User: What is the target?

Advisor: It is VapC, a bacterial ribonuclease.

User: Where does the binder sit? Here are the sequences.

Target: MIAEAFLDTNILLYACSAAPDDAEKKARATDLILTTRFALSSQVLQEFIANALRKPALGISESGIDATLELATHAPVKPVDLELIIRAVALRRRFQISHWDATIVAAAQALGCETLYSEDLSHGQDFEGLRVINPFL

Starting binder: NPSAATLEWMLKIIKVLIKLELAMLKAVKGKGKKKKLKKTIAEYKKTLKIIEKRYKEVKEEEKKKQ

Here is the predicted structure of the unmutated complex.
């Protein structure tokens, strides 16, 4: 599968959130998921699961986690292996971003994505042909 | 102008989104939260029907080109 855009963890969290304050961002996130040939990484899925378990106010049940993993079966999921970590270290040094953000960027680049949807990285930033878009602005 | 393959993928995605909303509906408490989730599920079911109709139309167009 060829993916157009990479989704950062908060996109999945908002899509699955039952928190009332998240309703508008939930609608945006689910529309993005339906209308975009998206990709993920193992880091994104691990962060999603960790947050779902740690933040019961989100209302993400075990069956919600299972449904999200089913969603991921329809998309490329980039494993975070040593090669990717080495790329992330180089990106961290070059762009002076956090290591965790650099790993997200590295995964999106490795999958050939043109867009990275992220709330936390700087809207409009370009990583050698990968453009960050904050879909909630 | 989505292709049959794109529509097929969208059908898979919307069905999983409905499963997700149903799981949330079972897990949450409160009449207000349940009402909002039921509205979302209804909207997704309408979207599912639209995608299904378009998929059938595209498949028929492909048959006429044979």

Advisor: This 66-residue minibinder lies across a mostly helical site. Its first helix runs from a hydrophobic patch around target I33, L34, F38 and L71 toward target C16, K26 and S63, while its second reaches target P20 and T30. Every structure and binding outcome here is a prediction, not a measurement. Each design is compared with the reference, the best so far, initially the starting binder.

User: What happens with M to R at position 10 and L to F at position 37?

Advisor: Predicted binding is improved, and this becomes the reference. In the first helix, R10 only grazes target L34 and T35, where M10 packed against L34. In the second, F37 rests on target A18, where L37 just brushed K26. The ring's packing may help, but neither mutation is isolated.

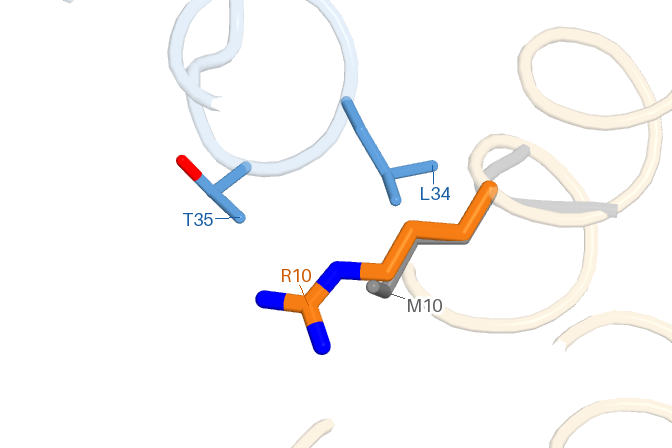
M to R at position 10 is shown with target L34 and T35, with the old side chain gray, the new one orange and target residues blue. Here and below, any dashes link polar atoms that lie close in one sampled model; the text counts only contacts that most of the models share.

User: And R to Q at position 10 with L to K at position 22?

Advisor: Predicted binding is essentially unchanged, so the reference stays. Q10 hydrogen-bonds to the backbone of target L34, without evident benefit. Binder position 22 has no lasting target contact either way.

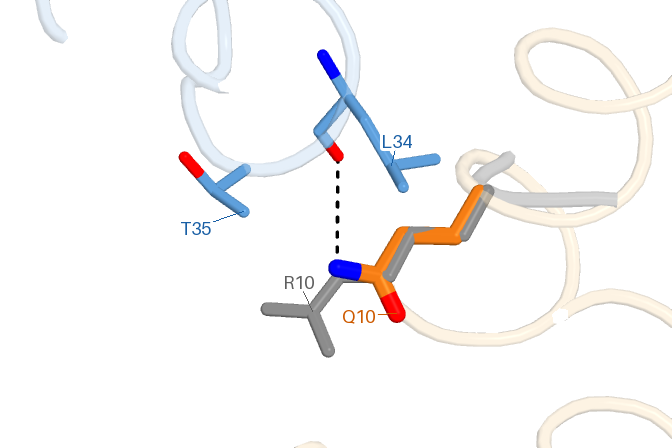
R to Q at position 10 appears with target L34 and T35.

User: What about R to L at position 10 and I to L at position 13?

Advisor: Predicted binding is greatly reduced, and the binder cannot be placed reliably. In the reference, binder I13 nestles among target I33, L34, F38, L71 and H74. Leucine branches differently and may fit poorly, though L10 could contribute.

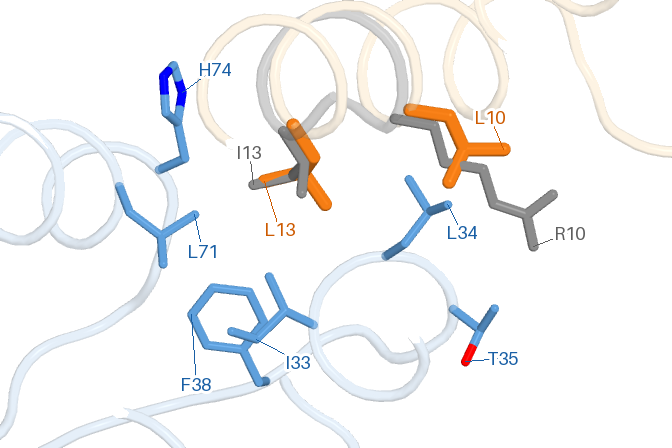
Both mutations, at positions 10 and 13, appear with target I33, L34, F38, L71 and H74.

User: How do L to M at position 17 and A to P at position 23 fare?

Advisor: They sharply reduce predicted binding. M17 lies against target T30 and L34, which L17 only skimmed, and P23 still meets target S63, though binder M24 leaves target K26. These contacts hardly explain the drop. Proline lacks a backbone NH and may distort the first helix.

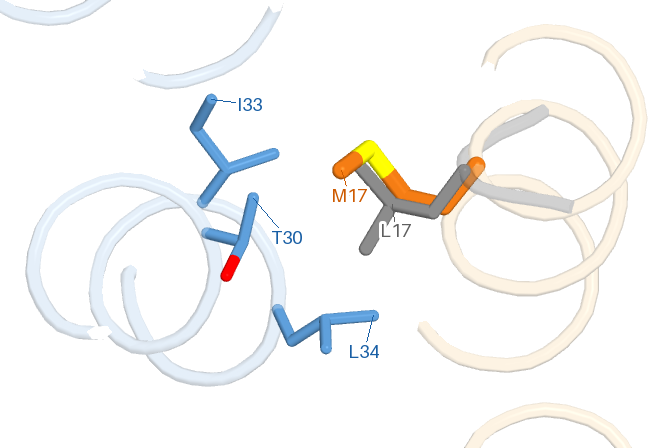
L to M at position 17 appears with target T30, I33 and L34.

User: And L to S at position 20 with V to T at position 28?

Advisor: Predicted binding is reduced. Binder L20 filled space against target C16, G64 and A67, while small, polar S20 scarcely reaches the latter two. In the binder's loop, T28 loses a faint touch on target A18. The lost leucine packing is the likelier cause.

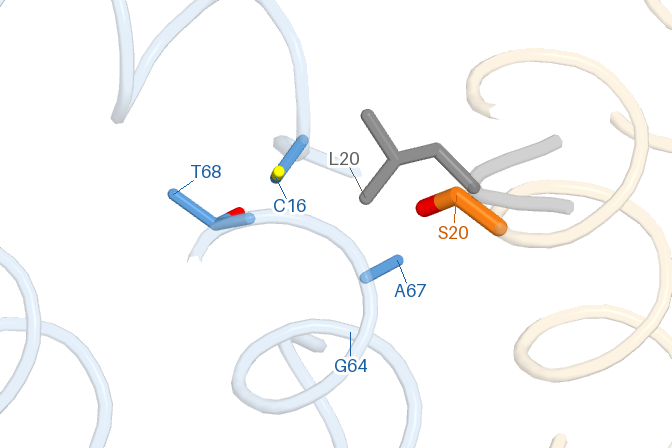
L to S at position 20 appears with target C16, G64 and A67.

User: What about W to N at position 9 and I to L at position 13?

Advisor: This design's predicted binding is much reduced. Binder W9 covered target T36, R37 and F38 and hydrogen-bonded to the H74 backbone, whereas N9 merely brushes H74. L13 keeps target F38, L71 and H74 but loses I33 and L34. Both mutations thin the packing at this end.

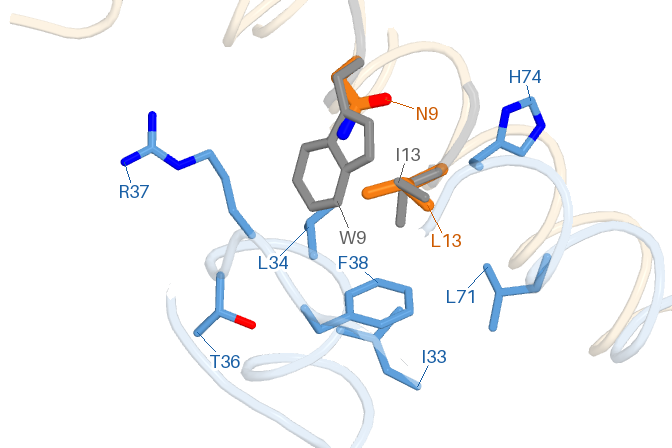
The mutations at positions 9 and 13 appear with target I33, L34, R37, F38 and H74.

User: And W to K at position 9 with K to E at position 36?

Advisor: The pair reduces predicted binding. K9 keeps the hydrogen bond to target H74 but leaves T36, R37 and F38, suggesting that the bond cannot replace the broad ring. E36 gives up only a light touch on target A23.

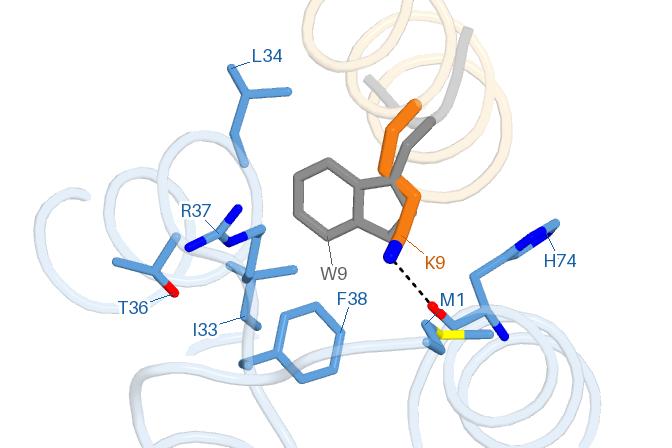
W to K at position 9 appears with target T36, R37, F38 and H74.

User: What follows from E to K at position 21 and F to Y at position 37?

Advisor: Predicted binding is strongly reduced. Binder E21 formed a salt bridge with target K26, and K21 puts a positive charge there instead, probably causing repulsion. Y37 trades packing on target A18 for packing and a hydrogen bond with K26, and may share the blame.

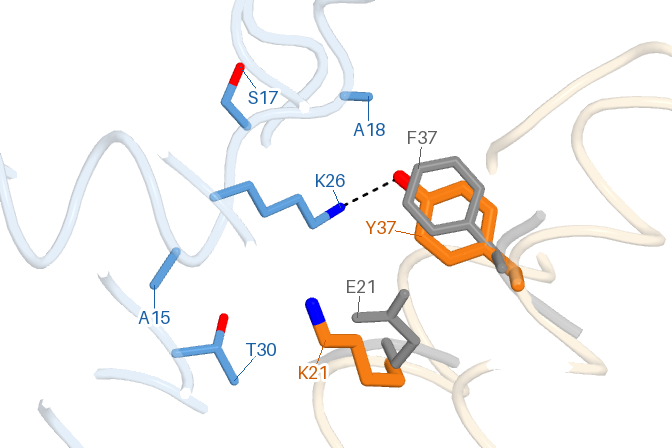
The mutations at positions 21 and 37 appear with target A18 and K26.

User: How about L to Y at position 7 and M to Y at position 24?

Advisor: Predicted binding is about the same, and neither is kept. Position 7 makes no stable target contact. Y24 exchanges packing on target C16 and K26 for packing on A18 and a hydrogen bond to the C16 backbone, apparently an even trade.

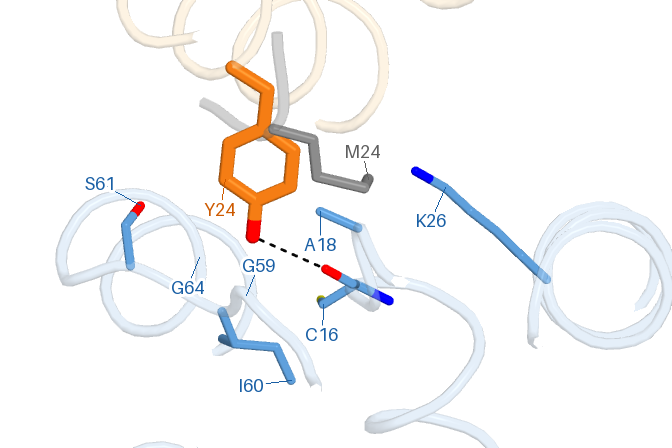
M to Y at position 24 appears with target C16, A18 and K26.

User: And W to N at position 9 with T to I at position 47?

Advisor: Here predicted binding is reduced. N9 again loses the tryptophan's contacts, only grazing target M1 and H74, while I47 gains a faint touch on target L34. The drop is smaller than when N9 came with L13, suggesting L13 carries its own cost.

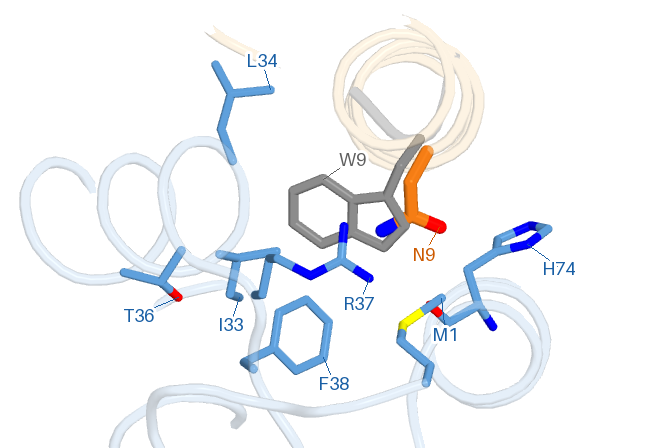
W to N at position 9 appears with target M1, R37, F38 and H74.

User: What about M to V at position 24 and A to E at position 27?

Advisor: Predicted binding is improved, giving a new reference. V24 keeps target C16 and K26 and adds A18. At the end of the first helix, E27 lies against target G59 and S61, where alanine barely reached G59. Binder F37 shifts from target A18 to K26. Either mutation could supply the gain.

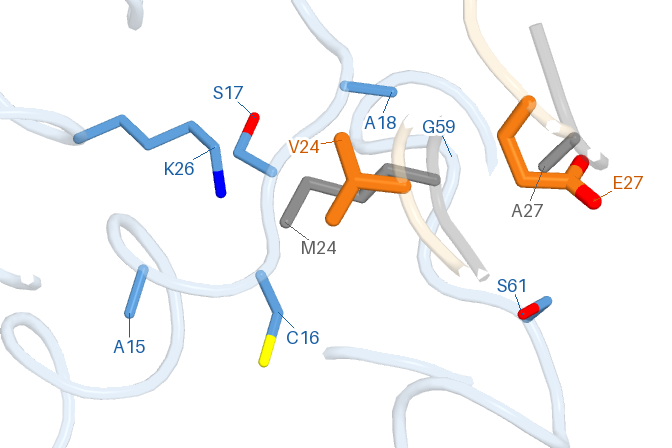
The mutations at positions 24 and 27 appear with target C16, A18, K26, G59 and S61.

User: And L to P at position 17 with E to V at position 21?

Advisor: Predicted binding is severely reduced, with no dependable binding position. Binder L17 had packed against target I33 and L34, and E21 had paired with target K26. Proline probably disrupts the helix, and valine cannot form a salt bridge.

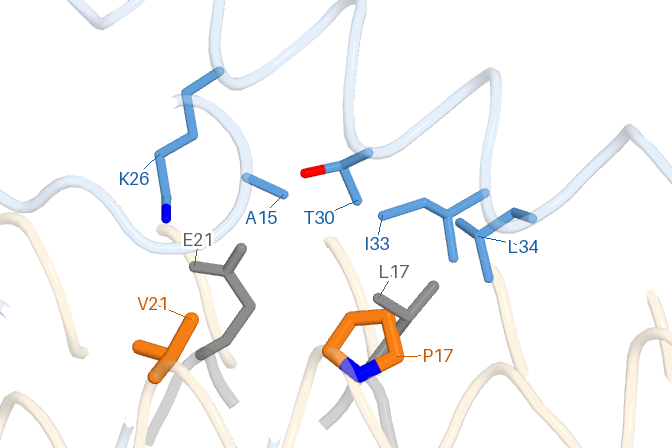
The mutations at positions 17 and 21 appear with target K26, I33 and L34.

User: What do W to Q at position 9 and V to K at position 24 do?

Advisor: They greatly reduce predicted binding. Q9 retains the hydrogen bond to target H74 but none of the ring's packing. K24 hydrogen-bonds to the backbone of target C16 and S17, yet brings positive charge near target K26. Both plausibly hurt.

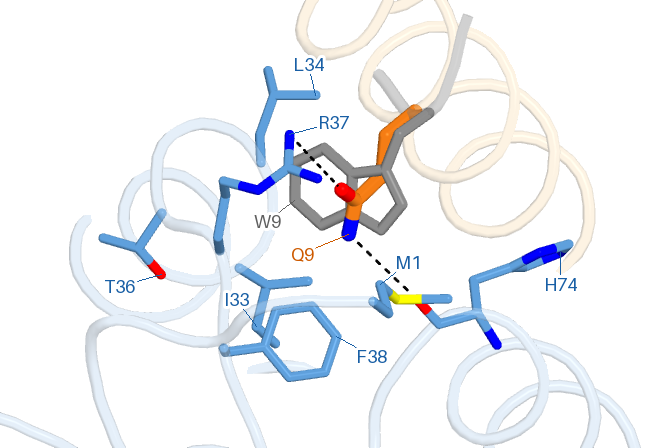
W to Q at position 9 appears with target T36, R37, F38 and H74.

User: And W to I at position 9 with L to K at position 20?

Advisor: Predicted binding is much reduced. I9 packs only against target M1, so hydrophobicity alone seems not to reproduce tryptophan's fit. K20 swaps target C16 for A67 and a hydrogen bond to the A15 backbone, but its charge approaches target K26.

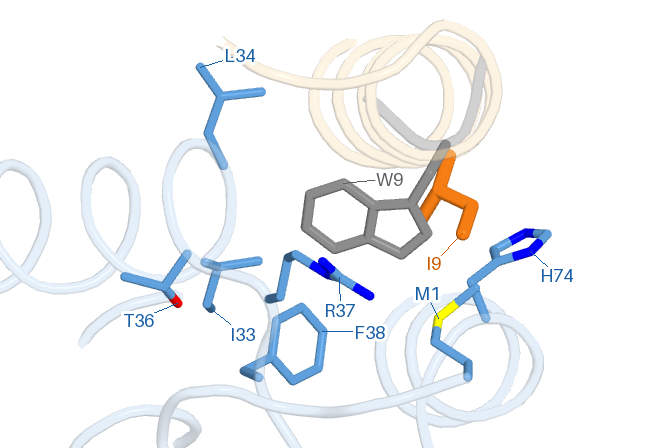
W to I at position 9 appears with target M1, R37, F38 and H74.

User: How about E to D at position 27 and F to Y at position 37?

Advisor: The result is reduced predicted binding. The shorter D27 hydrogen-bonds to target S61 but loses the packing on G59 and S61. Y37 lies against target K26 as F37 did, while binder V24 loses target C16 and K26. Lost packing may be responsible, but the mutations cannot be separated.

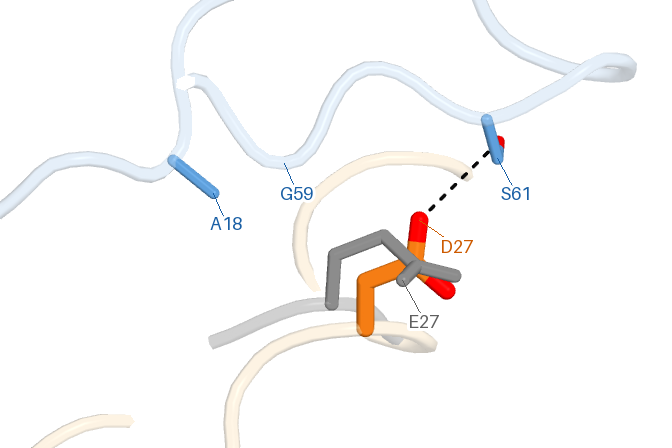
E to D at position 27 appears with target G59 and S61.

User: And L to R at position 20 with E to W at position 27?

Advisor: Predicted binding is sharply reduced. R20 keeps target C16 and adds A67 and a hydrogen bond to the A15 backbone, but like K20 it sits near target K26, where repulsion may outweigh these gains. W27 keeps target S61 but loses G59.

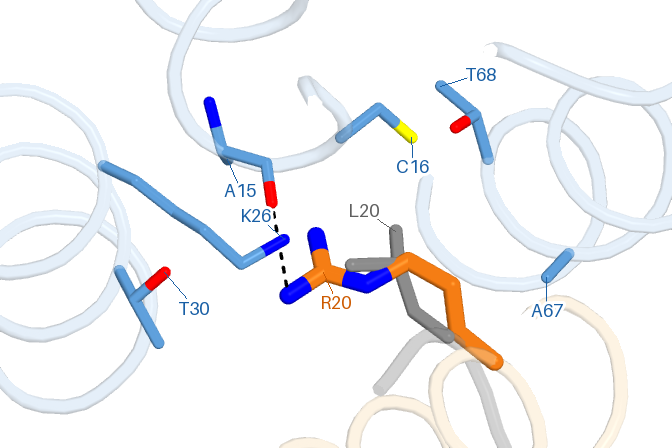
L to R at position 20 appears with target A15, C16, K26 and A67.

User: What about V to Y at position 24 and K to Y at position 36?

Advisor: These improve predicted binding, and the design becomes the reference. Y24 keeps target A18 and replaces packing on C16 and K26 with a hydrogen bond to the C16 backbone. Y36 rests on target P20 and A23, where K36 had no lasting contact. Binder R10 also gains packing and a backbone hydrogen bond at target L34. The design that had Y24 earlier showed no gain, hinting that Y36 helps, though the background differs.

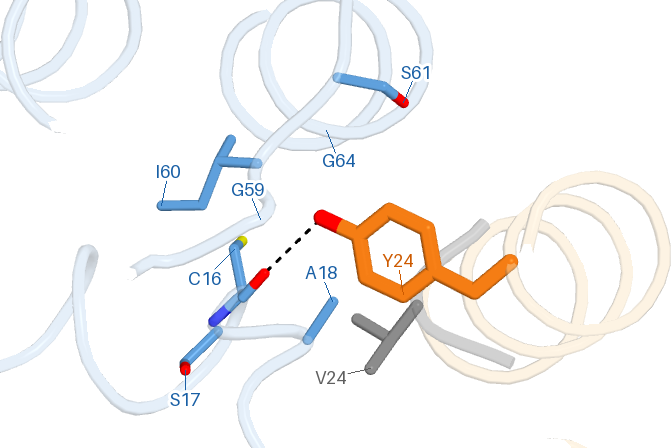
V to Y at position 24 appears with target C16, S17 and A18.

User: And V to N at position 16 with Y to L at position 24?

Advisor: Predicted binding is strongly reduced. Binder V16 packed against target A67, E70 and L71. N16 keeps the latter two and hydrogen-bonds to the A67 backbone, but a polar group may be costly to bury here. L24 touches target C16 but loses the tyrosine's hydrogen bond and its contact with A18.

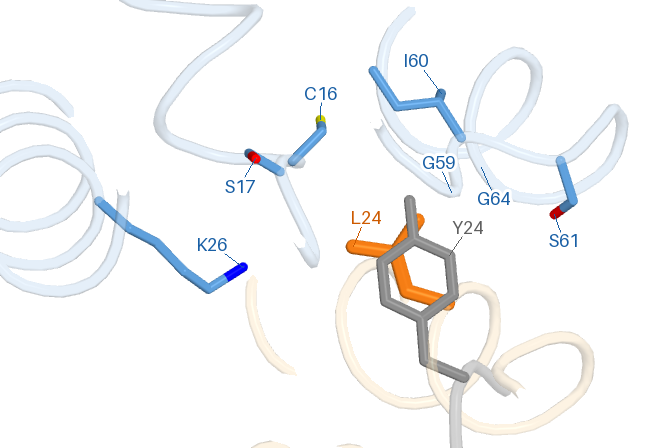
Y to L at position 24 appears with target C16, S17 and K26.

User: Which design is best overall?

Advisor: The one carrying R10, Y24, E27, Y36 and F37, whose predicted binding is greatly improved over the start, with a confidently modelled interface.

Final binder: NPSAATLEWRLKIIKVLIKLELAYLKEVKGKGKKKYFKKTIAEYKKTLKIIEKRYKEVKEEEKKKQ

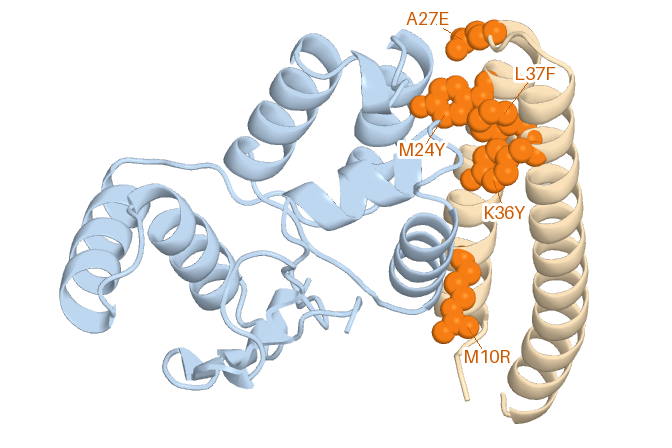
The final complex shows the target in pale blue, the binder in pale orange and side chains that differ from the start as orange spheres.

User: What does this target want from a binder?

Advisor: The mutations come in pairs, so single-position preferences are inferences. The predictions favor an intact first helix with broad, aromatic W9 over target T36, R37 and F38, and β-branched I13 in the hydrophobic patch. Nonpolar V16, L17 and L20 continue that face, and acidic E21 pairs with target K26.

Binder position 24 accommodates M, V or Y beside target C16, and the long, polar E27 hydrogen-bonds to target S61 and S63 in the final design. On the second helix, the predictions favor aromatic Y36 against target P20 and A23, and F37 near target A18.

They disfavor replacing W9 or I13, putting proline in the first helix, making positions 16 or 20 polar, and bringing positive charge toward target K26 from positions 20, 21 or 24. Extra hydrogen bonds do not reliably make up for lost packing or nearby like charges.